A binder for this bacterial HTH luxR-type domain-containing protein has to cover a helical surface where nonpolar and charged side chains lie close together. Burying the first kind is favorable, while burying the second is costly unless they find partners.

Target sequence: MNLKSAKYNFLFPKYKNDIYNYSLYMIGNRFDAEDVVQNVLIKIWENIDKFNILAAKGWIIKTTHNLCIDELRKRKRSFKNEIAIDDNFDEMYNEQCKSLIDSEINDKILNEQIKMKINLLPANLKSVFVLYEMQGFKYKEISKALDIPLNSVKVYLLRARKKLQEELKNYELQEVI

Starting minibinder, 78 residues: NNPEEIEEEDSRIQERMDVYKKNFEEIMKKKKLSPEDIQSLKNIAILVRLLMIFAKYASEEMRRKMQAFLQEVERALQ

Predicted complex (target, then binder):
């Protein structure tokens, strides 16, 4: 195994879940998200000698974000500017519910609602929320990756939290039943 | 799944959990919880549920840790 292959085999497992999940929530379609993942993997291989492992996190997410934005721009030009959750995502969730007890079913329903509300966030709020809360990026890293001012990162994060809180309010009340 | 993916996922989750636990402990030290404190606890519960949703490669031990902490936060909200 050569040095490029060893470096690649180290980086890919480390970031593949983050690349896929970010792409899925930004684009809202599994097939298009997997296309972005494949394109990111190609770019990692092509550029593996241009960054060290310490710089890889920021470079990979910036590349993933840019490819997601390119895909969204293509959809906007073809008048497909709506974000949608594909049917396979819902089908997988429903299959998991078939054999669960009532308490497990309620948790799965709540978790599915949380997934839906994140997917419906405006793209600027969603990207900041996922990078910060789920993937642990620092404000400065997010600012550079998304090409937005540092203060906008903070504002968008607060707005994302409030929007999710408002959208999930009713499901907290159902725990009384 | 690949042990390296599990180890990286668990490490990422632990970092986020440490942040949420620190915030939870600071709130719970107060003698009286403000409406803003109650809202912060609700936010922590939502964030922990989101970690569990994204924890595709998390170990069974890490899943138990997240569930236990979620229950602790939810008890504080009752």
């Amino acid at each position: 195994m050569n040095l490029k292959s060893a470096k690649y085999n180290f980086l890919f497992p480390k970031y593949k879940n983050d690349i896929y999940n970010y792409s899925l929530y930004m684009i809202g379609n599994r097939f298009d998200a997997e296309d972005v993942v494949q394109n990111v993997l190609i770019k990692i291989w092509e550029n593996i000698d241009k960054f060290n492992i310490l710089a890889a996190k920021g470079w990979i997410i910036k590349t993933t974000h840019n490819l997601c934005i390119d895909e969204l721009r293509k959809r906007k030009r073809s008048f497909k500017n709506e974000i949608a959750i594909d049917d396979n995502f819902d089908e997988m969730y429903n299959e998991q519910c078939k054999s669960l007890i009532d308490s497990e079913i309620n948790d799965k329903i709540l978790n599915e609602q949380i997934k839906m509300k994140i997917n419906l966030l405006p793209a600027n709020l969603k990207s900041v929320f996922v990078l910060y809360e789920m993937q642990g990026f620092k404000y400065k890293e997010i600012s550079k990756a998304l090409d937005i001012p540092l203060n906008s990162v903070k504002v968008y994060l607060l707005r994302a939290r409030k929007k999710l809180q408002e959208e999930l309010k009713n499901y907290e009340l159902q725990e009384v039943i | 799944n690949n042990p390296e993916e599990i180890e990286e996922e668990d490490s990422r989750i632990q970092e986020r959990m440490d942040v949420y636990k620190k915030n939870f402990e600071e709130i719970m030290k107060k003698k009286k919880l403000s409406p803003e404190d109650i809202q912060s606890l609700k936010n922590i519960a939502i964030l922990v549920r989101l970690l569990m949703i994204f924890a595709k490669y998390a170990s069974e031990e890490m899943r138990r840790k997240m569930q236990a902490f979620l229950q602790e936060v939810e008890r504080a909200l009752q």

None of these binders has been made or tested, so structures and outcomes alike are computed. Each mutant is built on and compared with the reference, the best design so far.

We begin with R to K at position 16, in binder helix 1. The arginine forms a salt bridge with target E133, hydrogen-bonds to its backbone and rests against G136. Predicted affinity goes down. The mutant cannot be placed reliably on the target. Lysine keeps the charge, so arginine's reach and multiple hydrogen-bond donors probably matter.

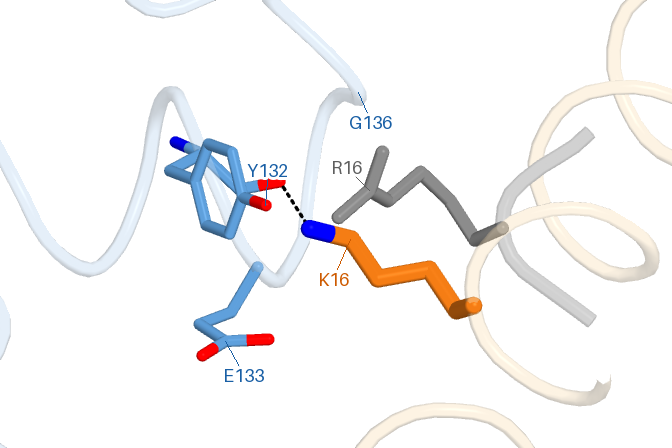
R to K at position 16, with the old side chain gray, the new one orange, and target Y132, E133 and G136 blue. Throughout, dashed lines are the polar contacts of just the one model drawn; only those that persist from model to model count as bonds in the text.

Next is K to R at position 42, in helix 2, where the lysine lies against target E172. The interface is predicted to weaken. No dependable binding mode emerges, and that contact does not explain why.

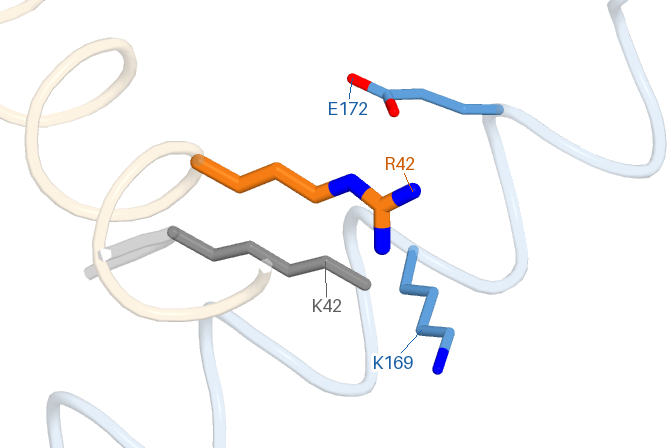
K to R at position 42, with target K169 and E172.

N to I at position 43 replaces an amide that touches and hydrogen-bonds to target Q165. The modelled hold becomes tighter, and this mutant becomes the reference. Isoleucine gives up the hydrogen bond but still meets Q165, suggesting that nonpolar packing is worth more here than a bond water could also supply.

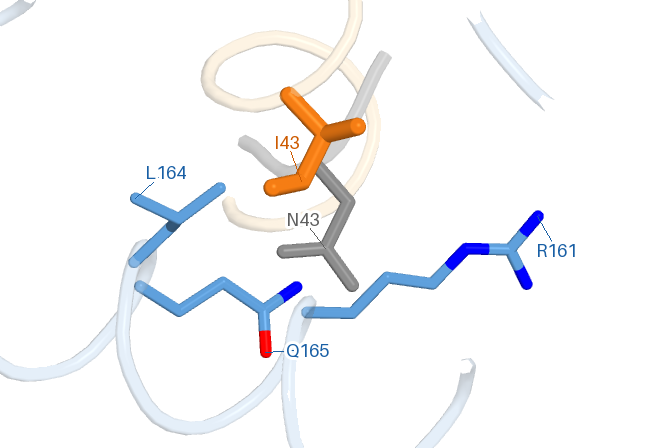
N to I at position 43, with target R161, L164 and Q165.

L to R at position 47 changes a leucine seated against target F129 and E133. The result is a large predicted loss of affinity. The complex is uncertain, but a long cation probably suffers from burial beside F129, despite the nearby glutamate.

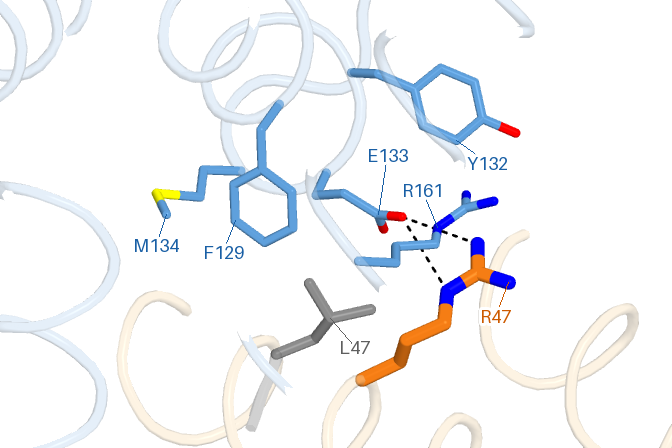
L to R at position 47, with target F129, E133 and R161.

F to Y at position 54 adds a hydroxyl to a ring touching target L24 and Y25. The binder is predicted to bind better, and the replacement is kept. In a shifted pose, tyrosine also reaches target G28 and K115, and its backbone hydrogen-bonds to R30. Binder R12 trades its salt bridge with target D18 for contact with N21, and binder R16 gains a bond to the target's M134 backbone. The benefit may thus come partly from reseating the binder.

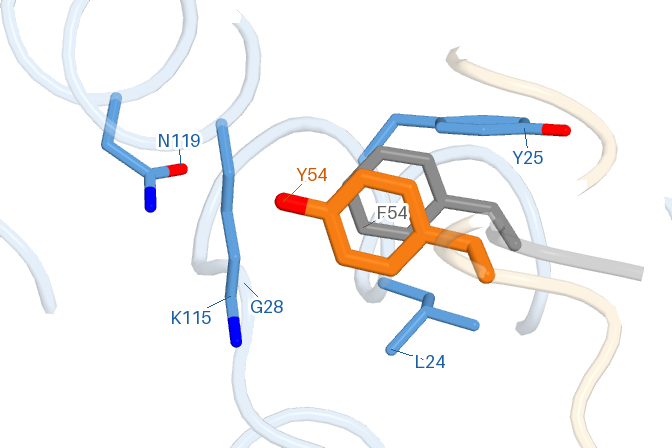
F to Y at position 54, with target L24, Y25, G28 and K115.

Y to M at position 54 exchanges that ring, with its contacts to target L24, Y25, G28 and K115, for a flexible chain. Predicted affinity falls sharply, and no reliable pose is found. Both phenylalanine and tyrosine fare better, so the site seems to need a broad aromatic face.

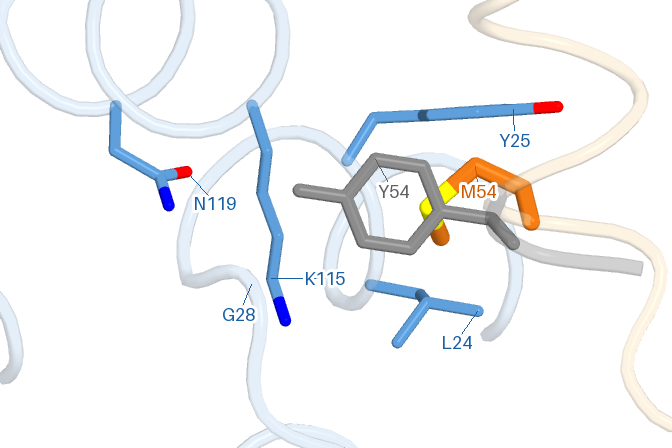
Y to M at position 54, laid onto the earlier pose, with target L24, Y25 and K115.

L to Y at position 50 enlarges a helix 2 side chain nestled among target I114, I118 and M134. The interface is expected to become much weaker. The binder's placement is unresolved; tyrosine is probably too bulky for this nonpolar patch.

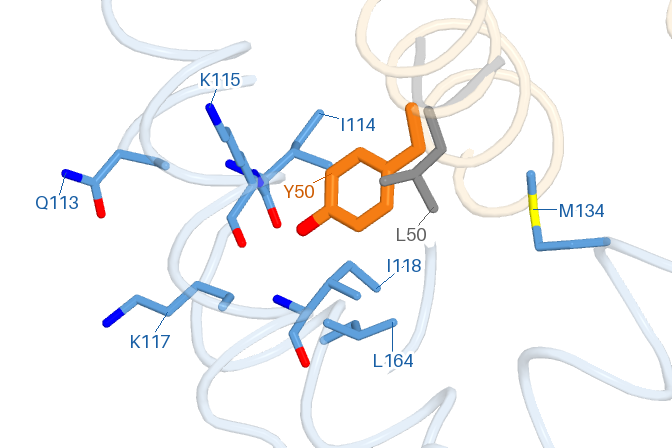
L to Y at position 50, laid onto the earlier pose, with target I114, I118 and M134.

Back in helix 1, R to M at position 12 replaces an arginine that touches target N21 and hydrogen-bonds to Y25. This leaves the predicted hold far looser. Methionine only grazes target M134, Q135 and G136. The binder shifts, and its R16 loses the bonds to the target backbone at E133 and M134. New contacts with target Y132 and K138 apparently do not compensate.

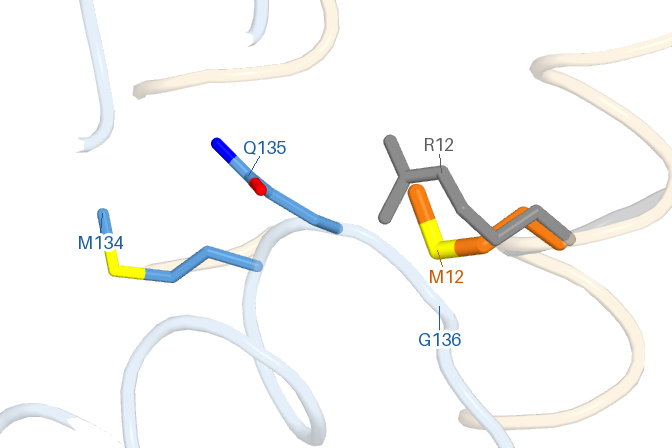
R to M at position 12, the old binder laid onto the new pose, with target M134, Q135 and G136.

I to F at position 43 puts a ring where isoleucine meets target R161 and Q165. A large loss of affinity is predicted. Phenylalanine keeps both neighbors and adds L164, but the pose moves and helix 1 contacts rearrange. The position may suit a nonpolar group only if it is compact.

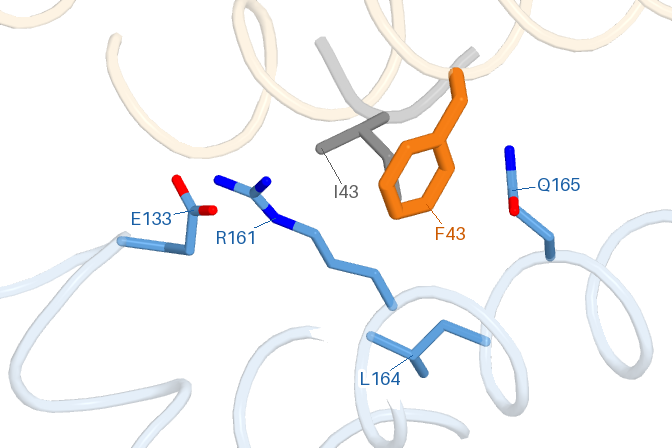
I to F at position 43, with target R161, L164 and Q165.

L to E at position 50 brings a carboxylate to the leucine's place among target I114, I118 and M134. This mutant is predicted to bind far worse than the reference. It has no convincing pose, plausibly because the charge would shed water without gaining a partner.

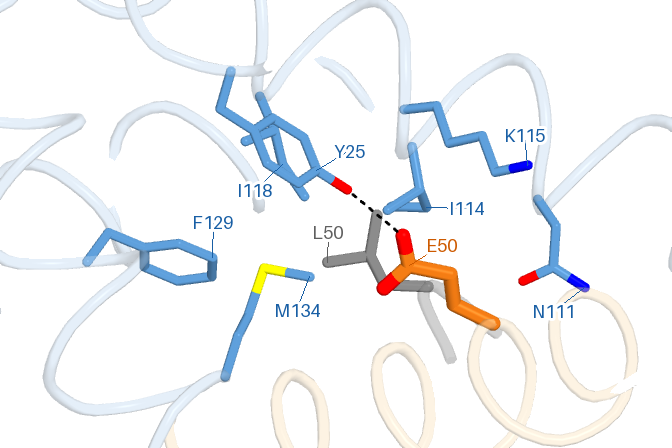
L to E at position 50, with target I114, I118, F129 and M134.

Y to R at position 57 alters a loop residue that just brushes target R30. Predicted affinity drops steeply, and the binding mode becomes unclear. So light a contact explains little, though repulsion from R30 or a changed loop shape could contribute.

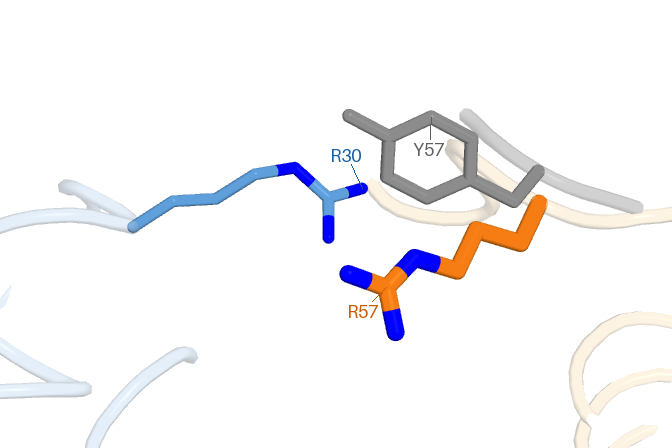
Y to R at position 57, laid onto the earlier pose, with target R30.

K to W at position 56 replaces a loop lysine lying against target R30, a like charge. The modelled interface is about as strong as before, and the reference stands. Tryptophan also leans on R30, while binder Y54 loses its backbone bond to that residue, perhaps offsetting any relief from repulsion.

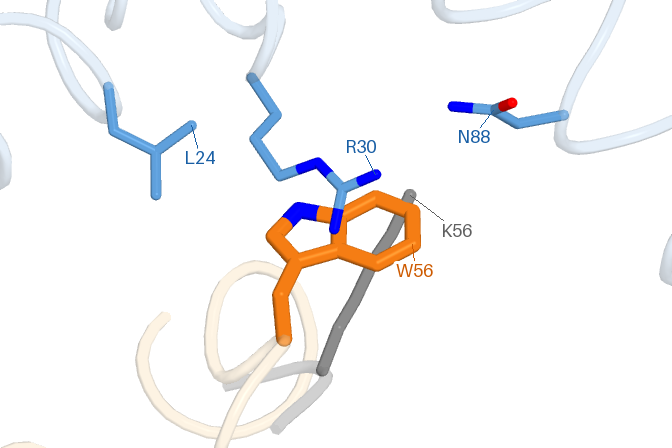
K to W at position 56, with target L24, R30 and N88.

L to K at position 77 changes a helix 3 residue with no lasting target contact. The predicted hold loosens. Lysine scarcely reaches target E172, and binder Y54 loses its contacts with target G28 and R30. The effect may be indirect, through the packing of the binder's own helices.

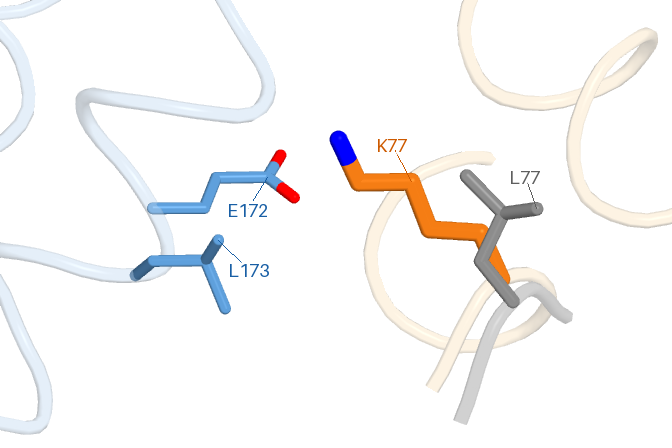
L to K at position 77, with target E172 and L173.

L to V at position 50 shortens the side chain facing target I114, I118 and M134. This gives a predicted gain in affinity and a new reference. Valine keeps I118 and M134 and exchanges I114 for F129. As the pose shifts, binder R12 moves onto target Q135 and G136, and binder E15 forms a salt bridge with target K138. A smaller nonpolar group probably lets the helix settle better. Binder R16 loses its bonds to the E133 and M134 backbone here too, so that loss alone cannot explain the earlier setbacks.

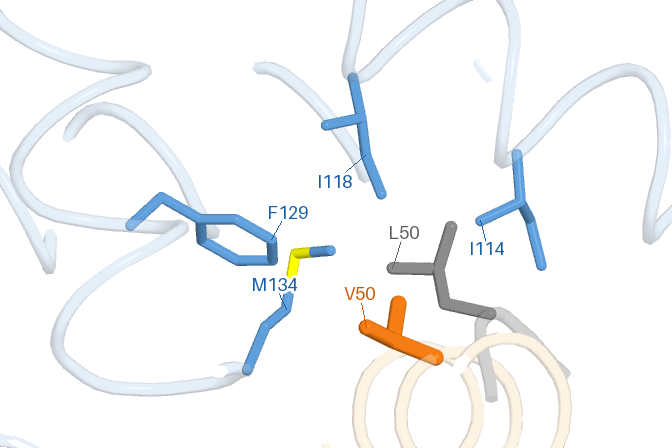
L to V at position 50, with target I114, I118, F129 and M134.

A to M at position 55 lengthens a loop residue that makes no consistent target contact. Predicted affinity goes down. Methionine reaches target M134, while binder R12 loses touch with target G136. The added bulk may disturb the fit nearby.

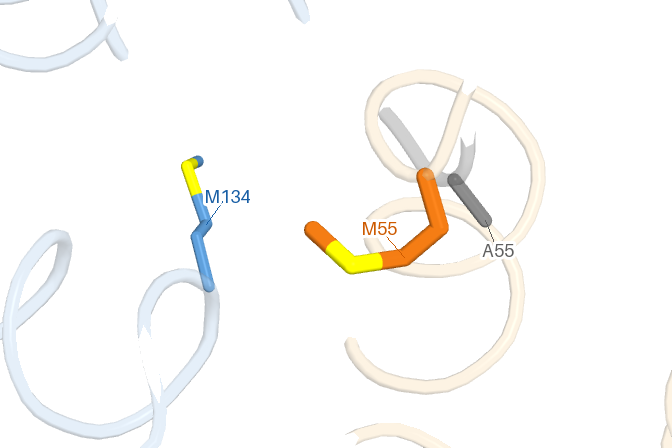
A to M at position 55, with target M134.

The best design combines N to I at position 43, F to Y at position 54 and L to V at position 50. Its interface is modelled with confidence, and it is predicted to bind far better than the start.

Final sequence: NNPEEIEEEDSRIQERMDVYKKNFEEIMKKKKLSPEDIQSLKIIAILVRVLMIYAKYASEEMRRKMQAFLQEVERALQ

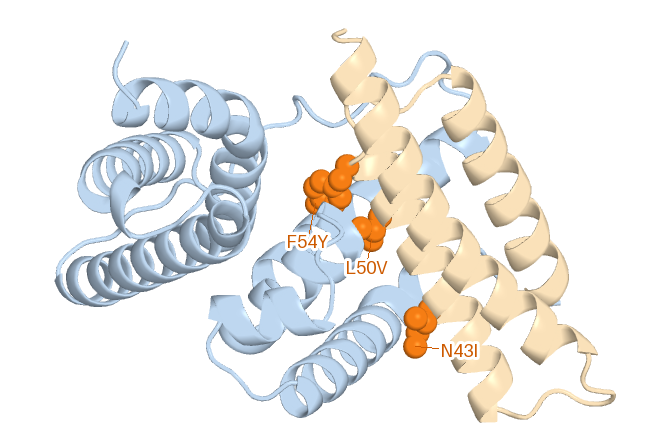
The final complex, with the target pale blue, the binder pale orange and the side chains that differ from the start as orange spheres.

The predictions favor a largely nonpolar face on binder helix 2: compact I43 against target R161, K162 and Q165, uncharged L47 by F129, small V50 among I118, F129 and M134, and aromatic Y54 against Y25 and K115. Binder I46 and I53 extend this face and R49 pairs with target D107, though none of these was varied. On helix 1 they favor arginine at positions 12 and 16, along the target stretch from Y132 to G136, with binder E15 and Y20 supplying polar partners for target K138 and E133.

They disfavor charge at positions 47 and 50, rings at 43 and 50, loss of the ring at 54 and added bulk at 55. Binder K42, Y57 and L77 are also preferred to the replacements tried, despite their sparse contact with the target.